The target is a DUF488 domain-containing protein from Chromobacteriaceae.

Target sequence: MAIEIRLERVEGCRKPPAGAFLVDGKWPRGLPRSALAAGHWLPRVMPTEELVAWMRLQPLRWSTFCDIYWADMSNNPARWKPLLDAMELGGLVLLHSGEADERSPVRALADFLLARYRERHAEGAEA

Starting minibinder sequence: SRREAEEDLRRFRRLMRRVAKKVSLSLATKIAHGLAILMDLAEEPPSPEKERRARRAARDLEELAKKVDPEDARDVLALARRLMRRVGRN

Predicted starting complex, target first:
């Protein structure tokens, strides 16, 4: 069964979908704290501002950006385990700031999670 | 040349994949930044500003290399020296 990760912009969001995770480093103005379940604000799962700024200096840096970011993620599974758990339950919604184009940080996160999900289900293992 | 630039980009990517598995995100980012500065400068025409920026990036990389294991340090500095030679040719 295909798994889907929805990427929703936090700008203009008044009522996020149930179970959504906020991955922005700052809490958006106008969003009440009760709008998200406890533990559904994960600001540390996104790449650092330093790494993003470095990537934005040159578009050809995207592949290396992902290599560095994904290595850090692989070394720190506790940061993203709740997101993979949500995917196991049928789907994941990520609330993020800014554009979610092909080379955005939230896209790199989504691609990482999809790869981890596929590896778990291709190997038949329960981790 | 364009072929040199492509080869150095491949060396850079291979090296950073290895280094990033062993160090903090912050350290990996700083090493990548310093090497990328040198790769960019190698494509620029000569100027005193280019020379100053290249020397600064190379000094920063020497300090950063002290924070990684010896094999990775050697490869970071070898790539930096290769890039500095390209910077000096233009």
């Amino acid at each position: 069964m295909a798994i889907e990760i929805r990427l929703e912009r936090v700008e203009g969001c008044r009522k996020p979908p149930a179970g959504a995770f906020l991955v922005d480093g700052k809490w958006p103005r106008g969003l009440p704290r009760s709008a998200l379940a406890a533990g559904h604000w994960l600001p540390r799962v996104m790449p650092t501002e330093e790494l993003v700024a470095w990537m934005r200096l040159q578009p050809l840096r995207w592949s290396t950006f992902c290599d560095i970011y994904w290595a850090d993620m692989s070394n720190n599974p506790a940061r993203w385990k709740p997101l993979l758990d949500a995917m196991e339950l049928g789907g994941l919604v990520l609330l993020h700031s800014g554009e979610a184009d092909e080379r955005s940080p939230v896209r790199a996160l989504a691609d990482f999670l999809l790869a981890r999900y596929r590896e778990r289900h291709a190997e038949g293992a329960e981790a | 040349s364009r072929r040199e630039a492509e080869e150095d980009l491949r060396r850079f990517r291979r090296l950073m994949r290895r280094v990033a598995k062993k160090v903090s995100l912050s350290l990996a980012t700083k090493i990548a930044h310093g090497l990328a500065i040198l790769m960019d400068l190698a494509e620029e025409p000569p100027s005193p500003e280019k020379e100053r920026r290249a020397r600064r990036a190379a000094r920063d990389l020497e300090e950063l290399a002290k924070k990684v294991d010896p094999e990775d340090a050697r490869d970071v500095l070898a790539l930096a020296r290769r890039l500095m030679r390209r910077v000096g040719r233009n």

Nothing here is measured: every structure and every effect on binding is a computed prediction.

## Round 1: Thr29Lys

Does Thr29Lys improve binding to the target? No, it makes predicted binding worse. The replacement puts a long, positively charged side chain in place of a small polar one in the binder's second helix. Neither version is placed reliably on the target, so contacts cannot tell us why. The starting design remains the parent sequence, on which the next variant is built.

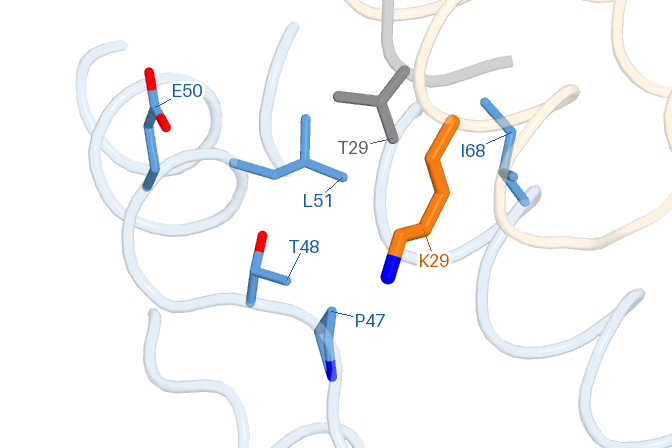
Thr29Lys is shown with the old side chain in gray, the new one in orange, and target residues including Glu50, Leu51 and Ile68 in blue. The close-ups each come from a single predicted structure, whose polar contacts are dashed; some don't hold up in repeat predictions, and the text doesn't count them.

## Round 2: Phe12Val

In the binder's first helix, does Phe12Val help or hurt? Neither, according to the prediction. An aromatic ring gives way to a smaller hydrophobic group, but the binder's position stays uncertain, so we learn little about the ring's value. Phe12 stays.

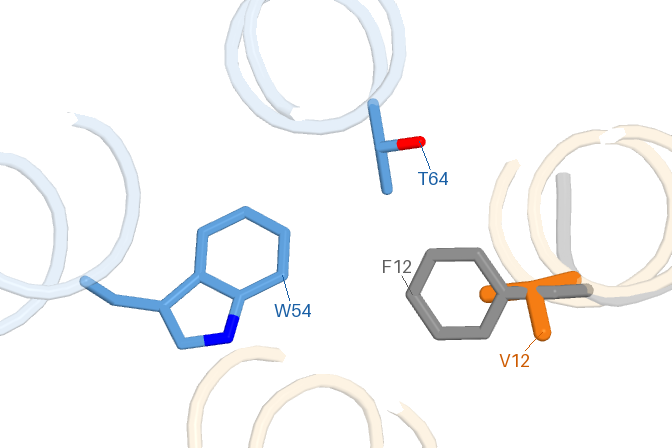
Phe12Val is shown with target Trp54 and Thr64.

## Round 3: Arg17Glu

Does Arg17Glu disrupt the binder's association with the target? Yes, modelled association is disrupted. This first-helix position turns from positive to negative, though without a dependable model of either complex we cannot name an interaction that suffers. Arg17 is kept.

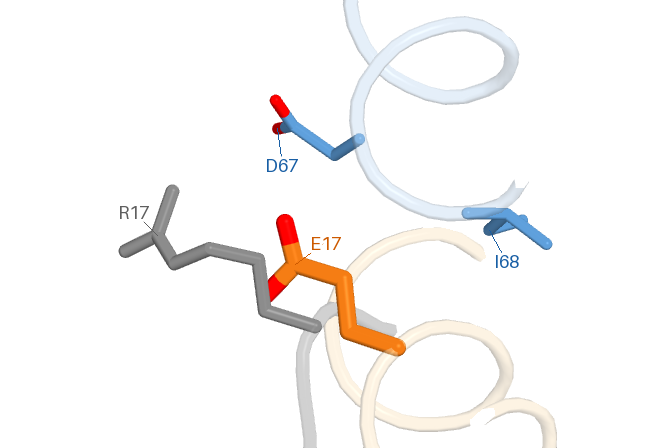
Arg17Glu is shown with target Asp67 and Ile68.

## Round 4: Ala32Leu and Ala36Glu

Is binding diminished in the variant with Ala32Leu and Ala36Glu? Yes, it is predicted to be diminished. Two alanines a turn apart in the second helix grow larger, and one gains a charge. The docking is too uncertain to blame either, and both replacements are dropped.

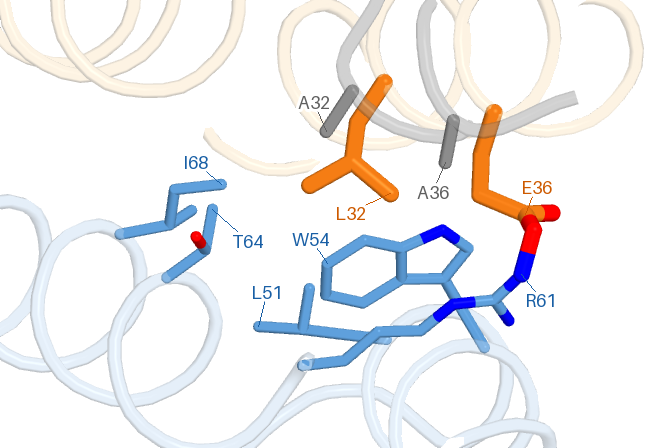
Ala32Leu and Ala36Glu are shown with target residues including Trp54, Arg61 and Thr64.

## Round 5: Ser26Tyr and Ala36Glu

Do Ser26Tyr and Ala36Glu leave binding unchanged? No, computed binding goes down. The second helix gains a bulky ring and an acid, and still finds no settled position. Binder Glu36 has now appeared in two poorer variants, which makes it a suspect, but neither tests it alone. The parent sequence stands.

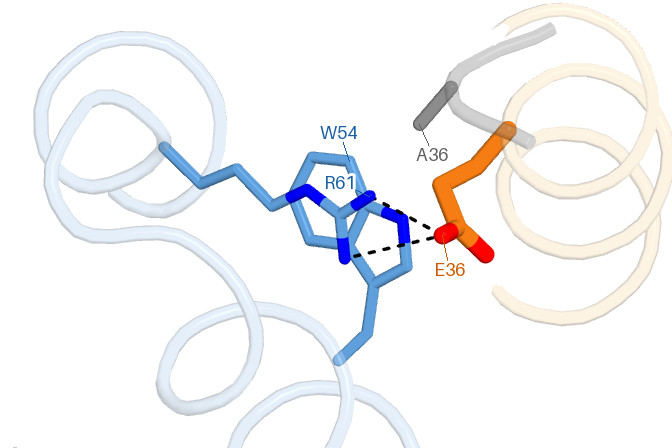
Ala36Glu is shown with target Trp54 and Arg61.

## Round 6: Lys21Gln and Ala32Arg

Should the pairing of Lys21Gln and Ala32Arg be avoided? Yes, predicted binding drops. The first helix loses a positive charge while the second gains a bulky one. There are no trustworthy contacts to explain the drop, and the pair is set aside.

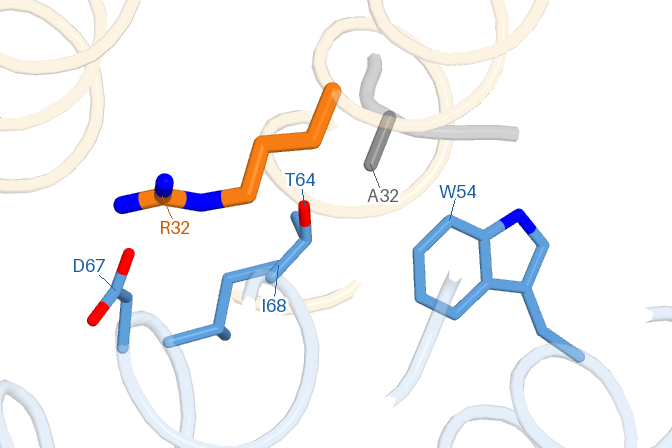
Ala32Arg is shown with target Trp54, Thr64, Asp67 and Ile68.

## Round 7: Asp40Arg

Does Asp40Arg improve binding? No, binding is expected to be worse. A short acid in the second helix becomes a long base, but where either side chain meets the target is unresolved. Asp40 is retained.

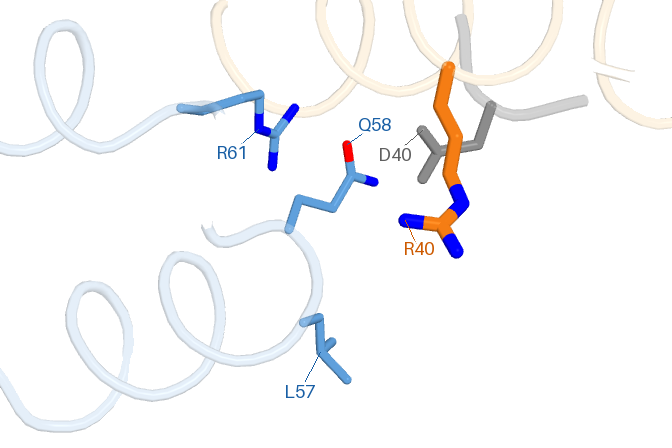
Asp40Arg is shown with target Leu57, Gln58 and Arg61.

## Round 8: Arg17Lys and Lys21Met

Do Arg17Lys and Lys21Met, both in the first helix, help or hurt? Neither: predicted binding is about the same. This variant does, however, take up a definite position. Binder Lys17 only grazes target Asp67 and Ala71, while binder Met21 rests against target Ala71 and Ser74 and makes a backbone hydrogen bond with Asn75. A clearer model need not mean stronger predicted binding, and the parent sequence is unchanged.

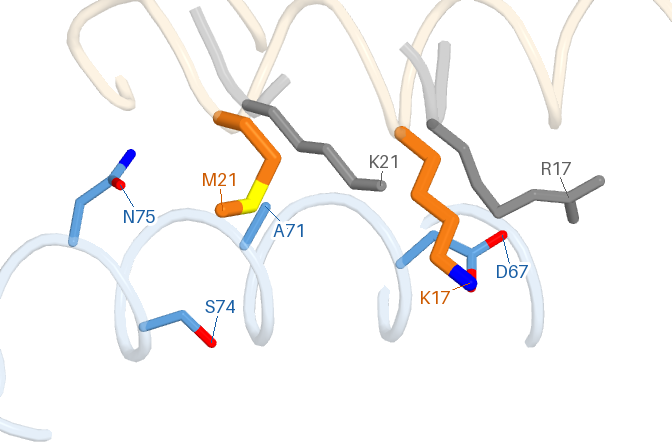
Arg17Lys and Lys21Met are shown with target Asp67, Ala71, Ser74 and Asn75.

## Round 9: Met16Glu and Lys30Ile

Do Met16Glu and Lys30Ile disrupt association? Yes, association is predicted to weaken. The first helix trades a hydrophobic side chain for a charged one, and the second does the reverse. With no reliable arrangement to inspect, the cause stays open. Neither is carried forward.

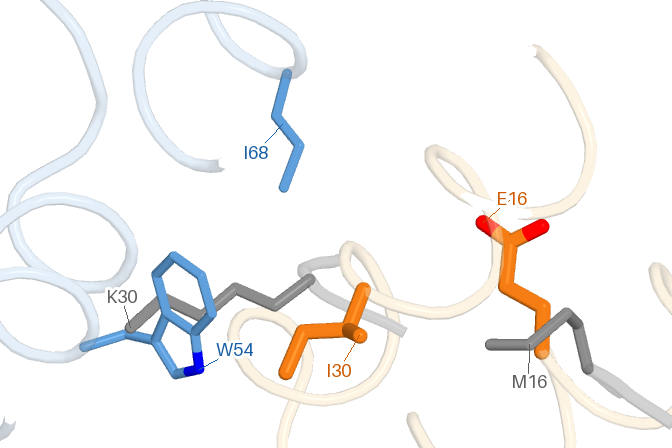
Met16Glu and Lys30Ile are shown with target Trp54 and Ile68, with the old binder laid onto the new pose.

## Round 10: Ala32Glu

Is binding diminished in the Ala32Glu variant? Yes, modelled binding is diminished, again without dependable contacts. Leucine, arginine and glutamate at this second-helix position have all appeared in poorer variants, suggesting limited room, although only glutamate is tested alone. Ala32 stays.

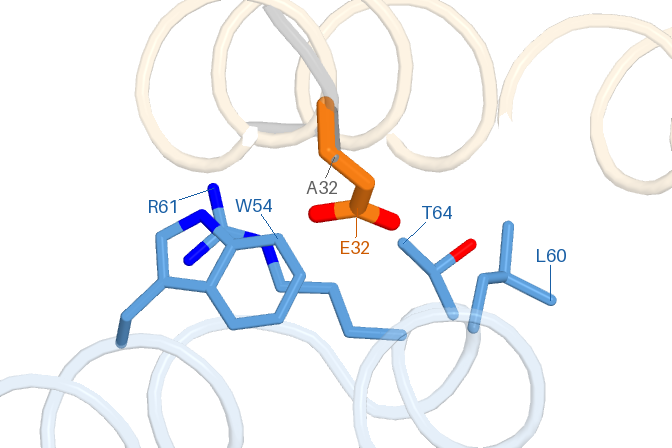
Ala32Glu is shown with target Trp54, Leu60, Arg61 and Thr64, with the old binder laid onto the new pose.

## Round 11: Leu25Val and Ala36Ser

Do Leu25Val and Ala36Ser leave binding unchanged? No, predicted binding goes up by a large margin. Where the parent sequence has no settled position, this variant docks clearly. In its second helix, Val25 nestles against target Leu51 and Asp72, and Ser36 lies against target Gln58.

The shorter valine may let the helix sit closer, and serine's hydroxyl may suit a polar neighbor. Because the replacements arrive together, we cannot credit either alone. Both enter the new parent sequence.

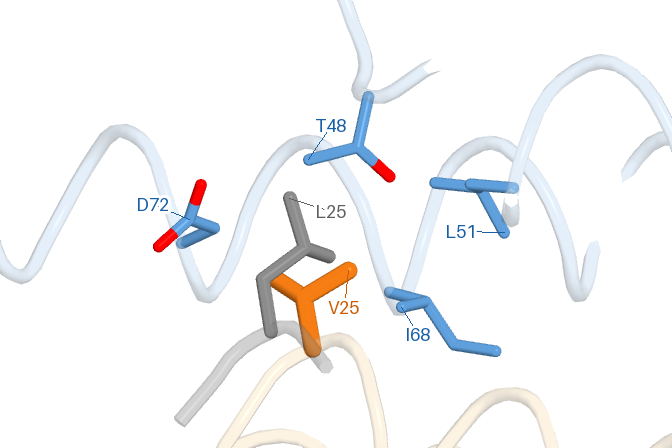
Leu25Val is shown with target Thr48, Leu51, Ile68 and Asp72.

## Round 12: Asp40Arg

On this new parent sequence, should Asp40Arg be avoided? Yes, computed binding drops sharply. Binder Asp40 forms a hydrogen bond with target Gln58 and a salt bridge with target Arg61, both loop residues. Arginine loses these and merely brushes target Leu57 and Gln58, and a new contact between binder Phe12 and target Trp54 does not compensate.

The likely lesson is that target Arg61 favors an opposite charge here, which also fits round 7. Asp40 remains.

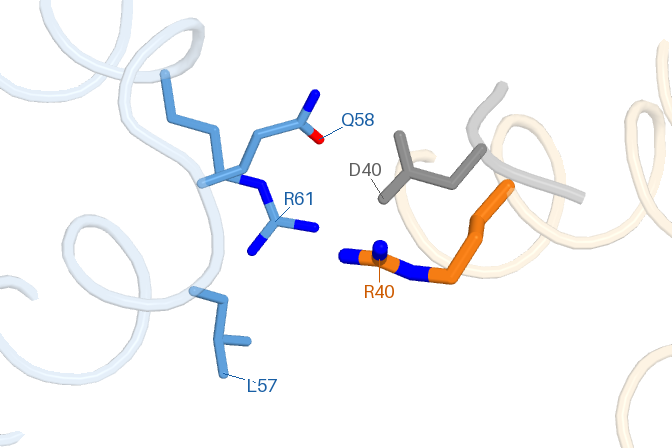
Asp40Arg is shown with target Leu57, Gln58 and Arg61.

## Round 13: Arg17Tyr

Does Arg17Tyr improve binding? No, it makes predicted binding worse. From the first helix, Arg17 both lies against target Asp67 and forms a salt bridge with it. Tyrosine keeps the packing but cannot pair charges, and binder Leu9 and Phe12 also lose touch with target Arg61.

A preference for positive charge would fit the poorer glutamate of round 3 and the tolerated lysine of round 8, though lysine is not tested alone. Arg17 is kept.

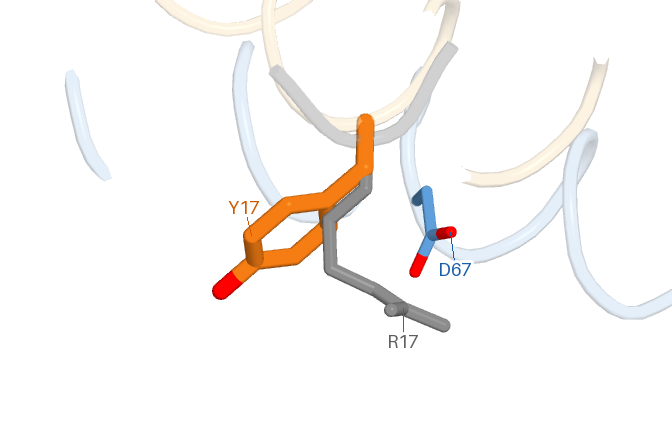
Arg17Tyr is shown with target Asp67.

## Round 14: Leu9Asp

Does Leu9Asp help or hurt? It helps predicted binding. Leucine, in the first helix, simply leans on target Arg61, whereas aspartate forms a salt bridge with it. Target Trp54 also gains packing from binder Phe12 and a hydrogen bond from binder Ser36. In exchange, binder Arg13 loses its hydrogen bond to target Ser63, and binder Val25 its contact with target Leu51.

A second acidic partner for Arg61 plausibly drives the gain, though the shifts around Trp54 may contribute. Asp9 joins the parent sequence.

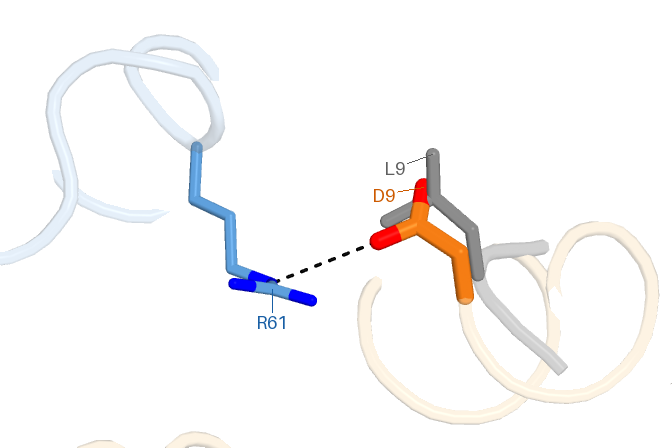
Leu9Asp is shown with target Arg61.

## Round 15: Phe12Leu and Ala20Glu

Do Phe12Leu and Ala20Glu disrupt association? Yes, modelled association is severely disrupted. In the parent sequence's first helix, Phe12 fits against target Trp54, Arg61 and Thr64, and Ala20 against target Ile68. The variant no longer docks in any reliable way.

Leucine may cover less surface than the ring, and glutamate may force a charge against hydrophobic Ile68. Either or both could be responsible, and the neutral result of round 2, on a poorly placed binder, does not settle it. Neither replacement is kept.

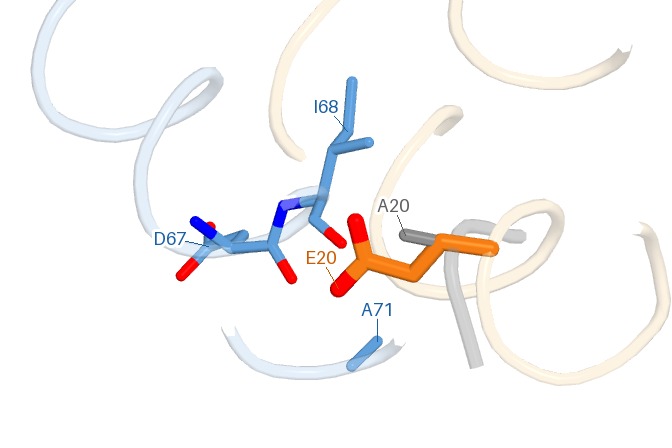
Ala20Glu is shown with target Asp67, Ile68 and Ala71.

## Round 16: Lys21His

Is binding diminished in the Lys21His variant? No, predicted binding is undiminished, staying about level. In the first helix, lysine only skims target Ala71 and Asn75, while histidine settles against Ala71 and makes a backbone hydrogen bond with Asn75. As with methionine in round 8, closer contact here seems to add little. Lys21 stays.

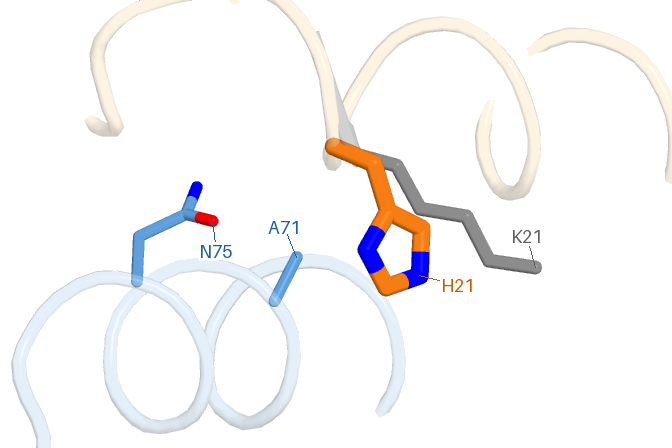
Lys21His is shown with target Ala71 and Asn75.

## What the target wants

The best design overall comes from round 14. It carries Leu9Asp, Leu25Val and Ala36Ser, and is predicted to bind far better than the start, with a well-defined interface.

Final sequence: SRREAEEDDRRFRRLMRRVAKKVSVSLATKIAHGLSILMDLAEEPPSPEKERRARRAARDLEELAKKVDPEDARDVLALARRLMRRVGRN

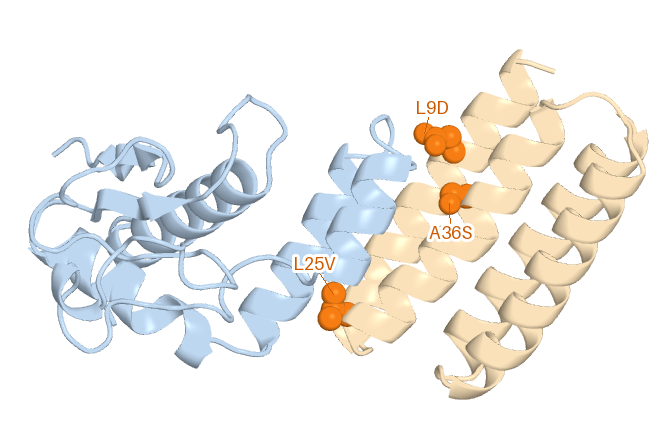
The whole final complex is shown with the target in pale blue, the binder in pale orange, and the side chains that differ from the start as orange spheres.

So what do the predictions favor? First, they favor matched charges: acids at binder positions 9 and 40 for target Arg61, and arginine at 17 beside target Asp67, although that last pair shows only packing in the final model. Binder Ser26 and Lys30 add a hydrogen bond and a salt bridge to target Glu50, but neither position is tested alone.

Second, they favor close packing along the target's helices. Binder Phe12, Thr29, Ala32 and His33 surround target Trp54, binder Met16 meets target Thr64, and binder Ala20 and Ala28 lie against target Ile68. The compact pair Val25 and Ser36 brings the large predicted gain, while binder position 21 appears tolerant.

Finally, they favor avoiding arginine at binder position 40, glutamate or tyrosine at 17, lysine at 29 and glutamate at 32. On the weaker evidence of paired replacements, they also favor keeping the aromatic ring at 12 and keeping glutamate away from 16, 20 and 36.